The target is a NIPSNAP domain-containing protein from Pseudomonadota.

Target sequence: MIVEMRTYSLTPGSVSKWLRLYEEKGFPVHKEILGNLIGYFHTEIGDVNEVIHMWGYESFEDRQQRRAQLAKHADWQAFLADALPILQTQQIKILSCATFSPIR

Starting nanobody, numbered sequentially along its chain: QVQLVESVGGLVQPGDSLRLSCAASGPNFDLNSFAWFRQVPGKEREFVSHINHRGKAYYADSVEGRFTISRDSAKRTVYLQMNTLAPEDTAAYYCAAVDPMILGRVGLFDVTSWGQGTLVTVSS

Co-folded model of the target and the binder:
Amino acid sequence: MIVEMRTYSLTPGSVSKWLRLYEEKGFPVHKEILGNLIGYFHTEIGDVNEVIHMWGYESFEDRQQRRAQLAKHADWQAFLADALPILQTQQIKILSCATFSPIR
Amino acid sequence: QVQLVESVGGLVQPGDSLRLSCAASGPNFDLNSFAWFRQVPGKEREFVSHINHRGKAYYADSVEGRFTISRDSAKRTVYLQMNTLAPEDTAAYYCAAVDPMILGRVGLFDVTSWGQGTLVTVSS
């Protein structure tokens, strides 16, 4: 399994707005298509205008197929219309699991 | 669904200019981000340029200052203006849709849809 970690910096004070928007309009289609949500977090101490989320895939090919399918979905595009104005920066890391990780 | 169709490329001389266009069909052109990649036979596709949904452009070091990416919402078209072409620019050029959450430089794994590609040849 490979893990994609996404870190989004949001407009200051917008974390609660982002989480409500995502839960209502983004999460159902996002989870349906990507399938394996590992976790979805926001920073409590530190960079407090930040969300971090992680998704598992069987392979790079599995990731590419699922993300291509997501990009085509009308519900995802509707979420993006509301979400993109809130996004300030993003960082993406593709991770391998350590053998001792409970998620692998 | 975003479908991408590149213009016909061409055969040009060193120092010439050429403009590629990419017609992007499907809904929500303004929400999408677009990129150009190129491929020399026997090599992997390499990043050329990206224009994000906010209109900010990014370039590979090898083309910065010579190439300009742009987008036209009314025509639903992405452009690549290629100036001062050299034989090293000979490649198949691909238009790509990329994850709009990626605001900066993009890699192959950020592409969600590819065009069919168009050949640009810079002769000696």

All structures and binding changes here are computed predictions, not measurements.

The first candidate carries p.Leu31Phe in CDR1, where leucine rests against the target's helical Ala81. It is predicted to underperform the starting design by a wide margin. No reliable bound structure emerges to explain why, and the starting design remains the incumbent.

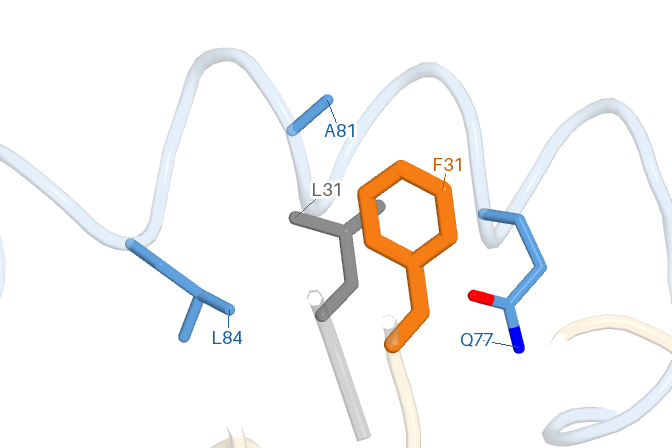
p.Leu31Phe near target Gln77, Ala81 and Leu84, with the old side chain gray, the new one orange and target residues blue. In every panel, a dashed line is a polar contact in that particular model; the text counts only contacts that most of the models share.

Two CDR3 mutations follow, p.Ile102Thr and p.Phe109Tyr. Ile102 lies against target Gln90 and Ile92, while Phe109 meets target Phe60 and hydrogen-bonds through its backbone to Arg63. Carrying both, the binder is predicted to be about as strong as the incumbent, which stays. Thr102 hydrogen-bonds to Gln90, and Tyr109 adds Ile92 to its existing partners, perhaps covering what the smaller threonine vacates.

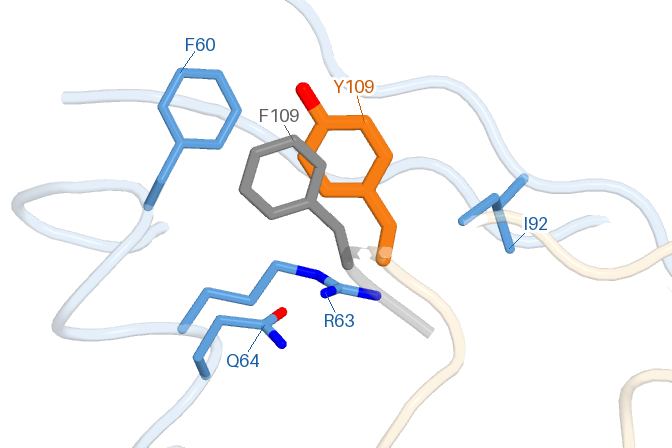
p.Phe109Tyr with target Phe60, Arg63, Gln64 and Ile92.

Next, p.Leu31His replaces the leucine on target Ala81, and p.Leu108Ser a CDR3 leucine that grazes target Gln64. Introducing the pair lowers predicted affinity, and it is dropped. His31 still meets Ala81, but Ser108 has no lasting partner. Both mutations remove hydrophobic surface, so either could be responsible.

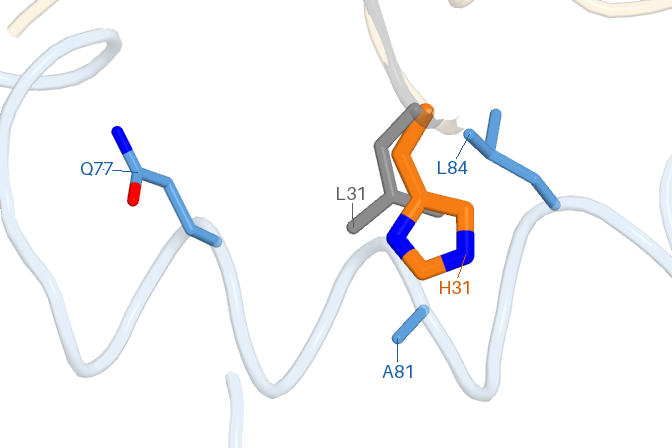
p.Leu31His beside target Gln77, Ala81 and Leu84.

In CDR2, p.Arg54Asn removes an arginine that hydrogen-bonds to the backbone of target Leu84 and Leu87. The predicted effect is sharply reduced binding, so arginine stays. Asn54 loses steady contact with the target, and the binder's Met101 parts from Leu84. Asparagine is probably too short to reach the backbone carbonyls near the helix end, which suit a positively charged donor.

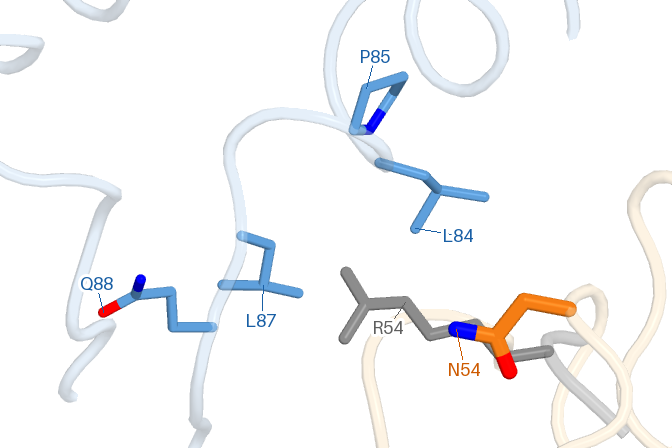
p.Arg54Asn with target Leu84, Pro85, Leu87 and Gln88.

The mutation p.Ile102Leu moves a branch point in the side chain touching Gln90 and Ile92 on a target strand. This binder is predicted to fall far short of the incumbent and is set aside. Its placement on the target is uncertain, leaving the cost of so modest a change unexplained.

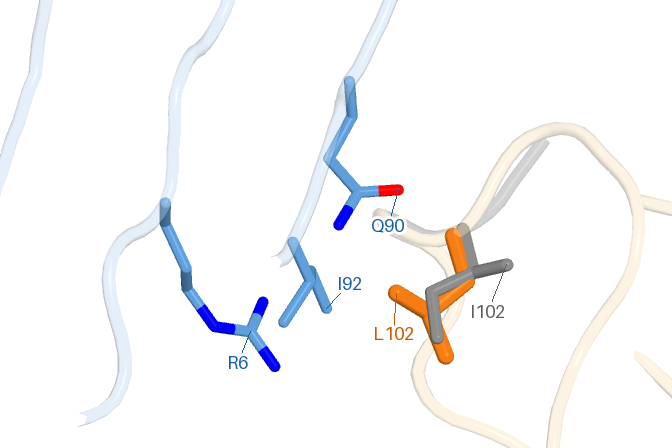
p.Ile102Leu near target Arg6, Gln90 and Ile92.

One residue along, p.Leu103Ala trims a leucine that leans on target Leu87 and makes a backbone hydrogen bond to Gln90. Carrying it, the binder is expected to be much weaker, and leucine is retained. No dependable complex is obtained. Since alanine keeps the same backbone groups, the missing hydrophobic bulk is the likelier cause.

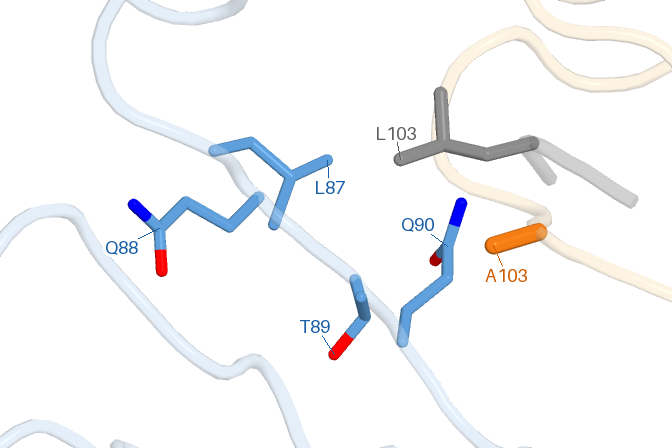
p.Leu103Ala beside target Leu87, Gln88, Thr89 and Gln90.

With p.Met101Phe, the candidate alters a CDR3 residue nestled among target Tyr8, Leu80, Leu84 and Leu87. Introducing it raises predicted affinity, and this design becomes the incumbent. Phe101 keeps all four partners and also reaches Trp18. A rigid ring probably fills this aromatic and aliphatic pocket better than flexible methionine.

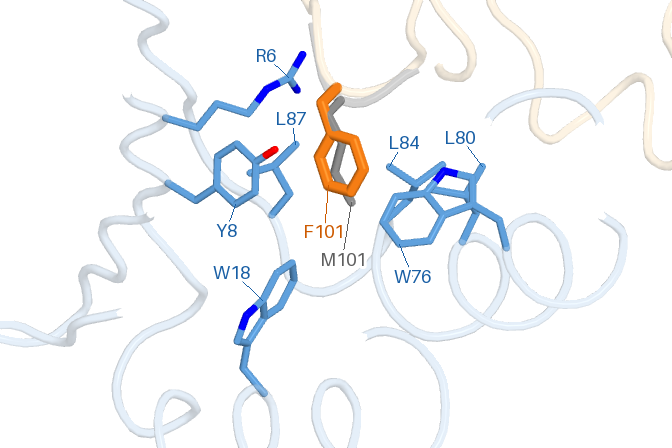
p.Met101Phe among target Arg6, Tyr8, Trp18, Trp76, Leu80, Leu84 and Leu87.

The next candidate combines p.Leu31Phe, at the contact with target Ala81, and p.Pro100Ile, where a CDR3 proline sits on target Leu80 and Leu84. The prediction is a steep loss of binding, and neither is kept. The complex cannot be modelled reliably. Phe31 has already fared poorly alone, so little can be concluded about Ile100.

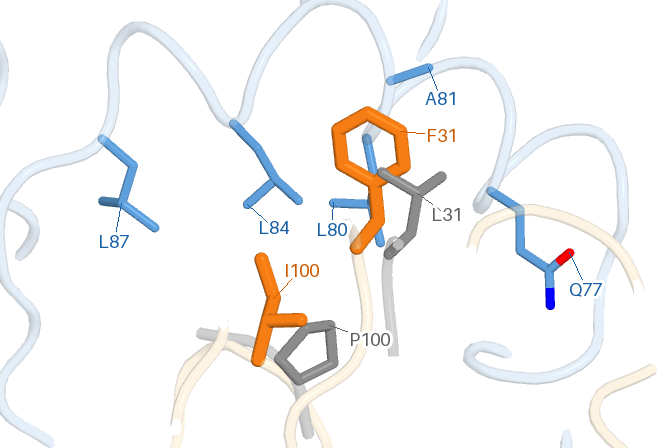
p.Leu31Phe and p.Pro100Ile with target Gln77, Leu80, Ala81, Leu84 and Leu87.

In CDR1, p.Pro27Leu replaces a proline that only brushes target Gln77. This binder is predicted to outbind the incumbent and takes its place. Leu27 remains just as peripheral, so its own contacts do not explain the gain. The binder's Asn28 now bonds to Gln77 through its backbone and Gln1 leaves target Lys72, suggesting that the loop resettles without proline's constraint.

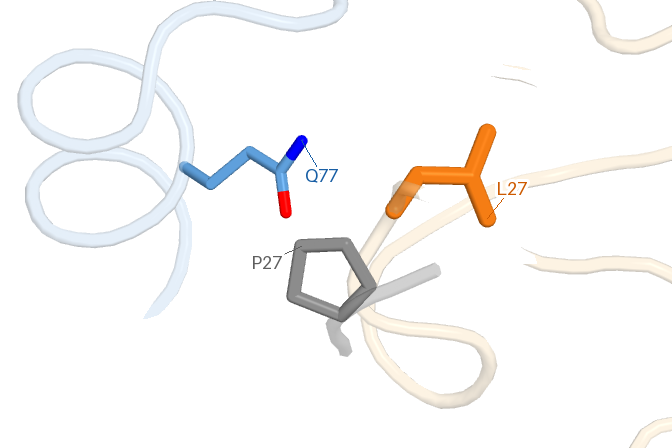
p.Pro27Leu beside target Gln77.

The mutations p.Leu27Asp and p.Arg54Phe change that marginal neighbour of target Gln77 and the donor to the backbone of target Leu84 and Leu87. Carrying them, the binder is predicted to be far weaker, and both are discarded. Phe54 merely skims the leucines and cannot donate side-chain hydrogen bonds. Asp27 may share the blame, since the binder's Asn28 also loses its bond to Gln77.

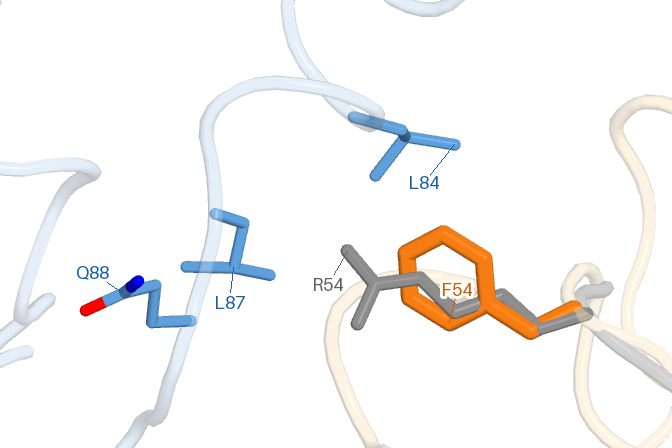
p.Arg54Phe with target Leu84, Leu87 and Gln88.

Next come p.Leu31Tyr, at a leucine now touching target Leu80 and Ala81, and p.Gly104Asn, at a CDR3 glycine with no regular partner. Introducing both raises predicted affinity, making this the incumbent. Tyr31 extends along the target helix to Leu84 and Pro85, while Asn104 hydrogen-bonds to target Gln90. Either could supply the gain, and the earlier result with Phe31 argues against crediting an aromatic ring alone.

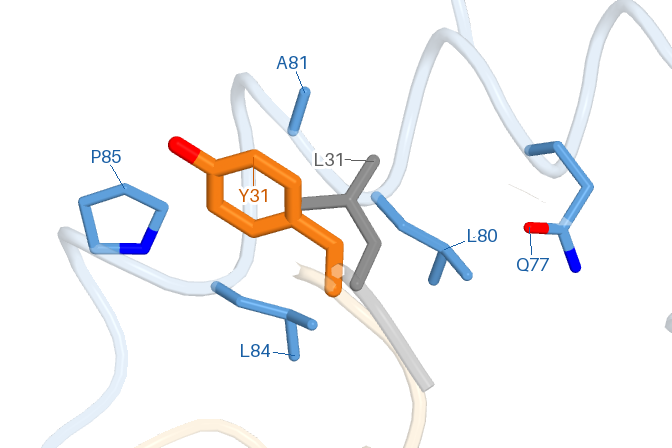
p.Leu31Tyr with target Gln77, Leu80, Ala81, Leu84 and Pro85.

The mutation p.Pro100Gly removes the ring that lies on target Leu80 and Leu84. The predicted effect is reduced binding, so proline stays. Gly100 keeps only a faint contact with Leu84. It probably sacrifices both nonpolar surface and loop stiffness.

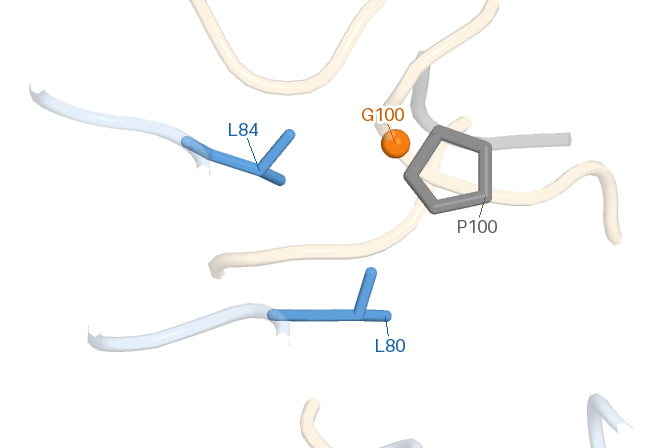
p.Pro100Gly near target Leu80 and Leu84.

Another candidate pairs p.Tyr31His, on the target helix from Leu80 to Pro85, with p.Asp99Asn, at a CDR3 aspartate that forms salt bridges with target Arg6 and Arg67. It is predicted to underperform the incumbent badly and goes no further. No trustworthy binding arrangement is found. Losing the charge opposite two arginines is a plausible cause, but His31 may contribute.

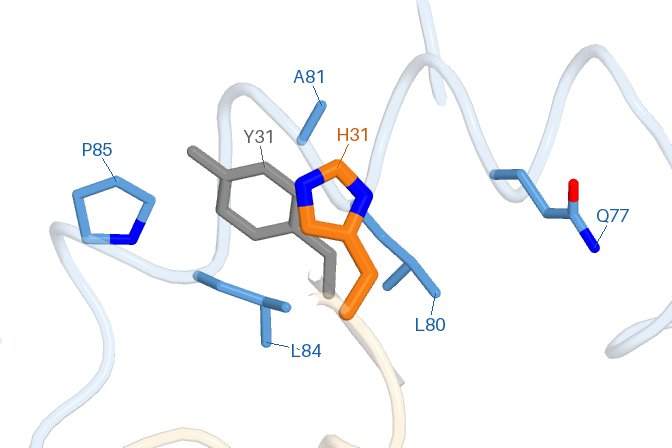
p.Tyr31His beside target Gln77, Leu80, Ala81, Leu84 and Pro85.

With p.Phe101Leu, the candidate replaces a ring now surrounded by target Tyr8, Trp76, Leu80, Leu84 and Leu87. Carrying it, the binder is expected to be much weaker, and phenylalanine is kept. Leu101 no longer reaches Trp76, and the binder's Tyr31 and Asn32 lose target Leu80 and Gln77, respectively. Underfilling the pocket seems to unsettle CDR1 as well.

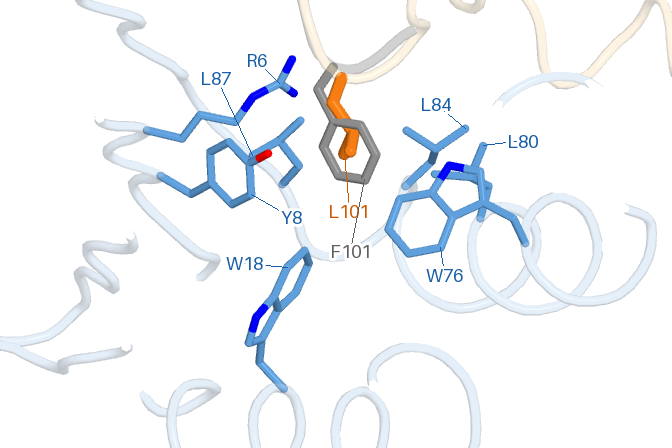
p.Phe101Leu among target Arg6, Tyr8, Trp18, Trp76, Leu80, Leu84 and Leu87.

Late in CDR3, p.Thr112Pro changes a threonine resting on the target's helical Ala71. Introducing it lowers predicted affinity, and the incumbent stands. Pro112 still touches Ala71, so the contacts give no explanation, though proline may strain the backbone here.

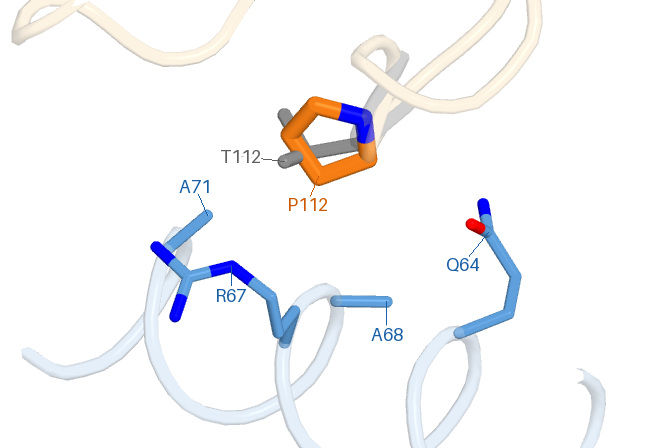
p.Thr112Pro with target Gln64, Arg67, Ala68 and Ala71.

The mutation p.Pro100Asp puts a charge where proline meets target Leu80 and Leu84. The prediction is greatly reduced binding, and it is not adopted. Asp100 retains only Leu80. A carboxylate probably gives up water here with little compensation from the nonpolar surface.

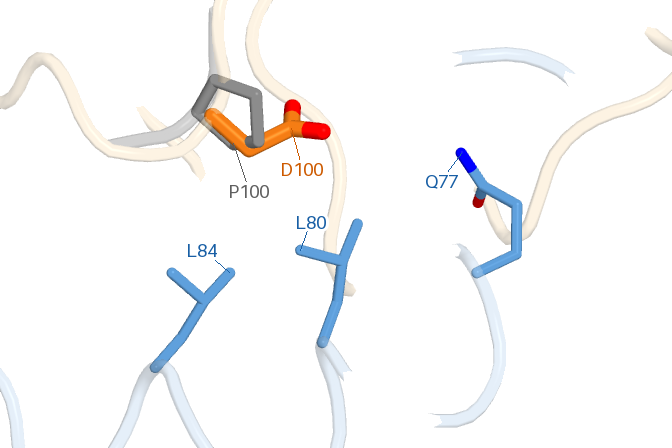
p.Pro100Asp near target Gln77, Leu80 and Leu84.

The mutations p.Arg54Tyr and p.Phe101Tyr alter the donor to the backbone of target Leu84 and Leu87 and the ring in the hydrophobic pocket. This binder is predicted to trail far behind the incumbent, which stays. No credible complex results. Losing arginine may suffice, as it did with Asn54, although burying a hydroxyl at position 101 could also be costly.

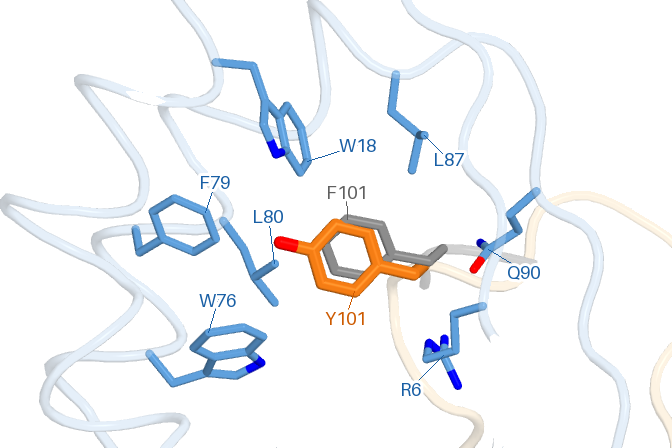
p.Phe101Tyr with target Arg6, Trp18, Trp76, Phe79, Leu80, Leu87 and Gln90.

In the next pair, p.His53Trp enlarges a CDR2 residue on target Leu84, and p.Ile102Asn replaces the isoleucine on target Ile92. Carrying both, the binder is predicted to be little different from the incumbent, which is retained. Trp53 adds target Pro85, while Asn102 only grazes Gln90. The binder's Leu108 gains a hydrogen bond, but Arg54, Asn104 and Val111 each lose one, so gains and losses may cancel.

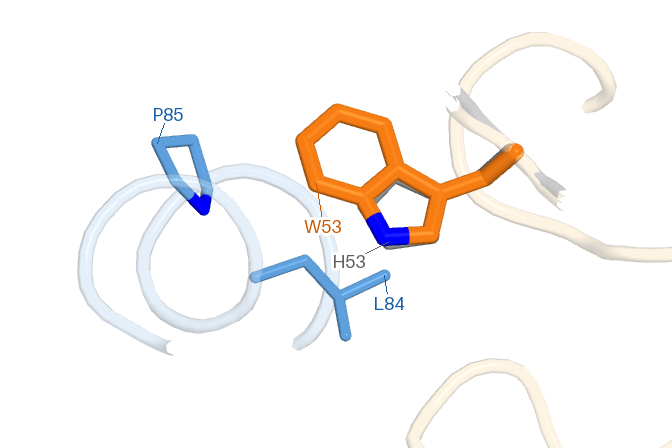
p.His53Trp beside target Leu84 and Pro85.

The best design overall carries p.Pro27Leu, p.Leu31Tyr, p.Met101Phe and p.Gly104Asn. It has a confidently modelled interface and is predicted to bind far better than the starting nanobody.

Final sequence: QVQLVESVGGLVQPGDSLRLSCAASGLNFDYNSFAWFRQVPGKEREFVSHINHRGKAYYADSVEGRFTISRDSAKRTVYLQMNTLAPEDTAAYYCAAVDPFILNRVGLFDVTSWGQGTLVTVSS

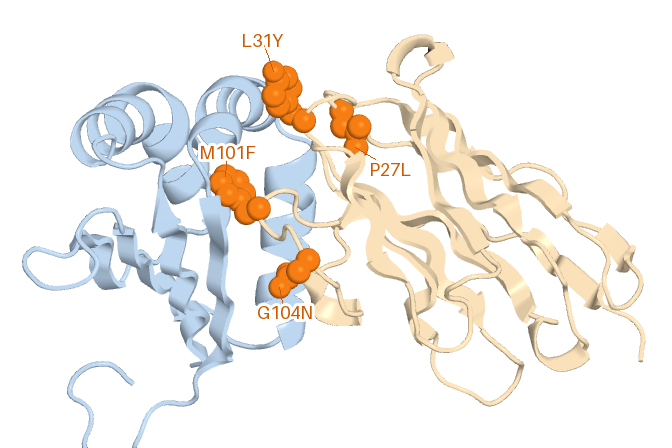
The final complex, with the target pale blue, the binder pale orange and side chains that differ from the start as orange spheres.

The predictions favor a binder with a hydrophobic CDR3 core. Phenylalanine at 101 suits the pocket formed by target Tyr8, Trp76, Leu80, Leu84 and Leu87 better than methionine or leucine, and is flanked by proline at 100 and leucine at 103. Around this core, they favor arginine at 54 for the target backbone and, less directly tested, aspartate at 99 for target Arg6 and Arg67. Leucine at 27 is preferred to proline, while tyrosine at 31 and asparagine at 104 are supported only as a pair.

Binder positions 53, 102 and 109 tolerate some change, at least in the combinations tried. The predictions advise against shrinking 101 or 103, replacing Arg54, or placing glycine or aspartate at 100, phenylalanine at 31, leucine at 102 or proline at 112.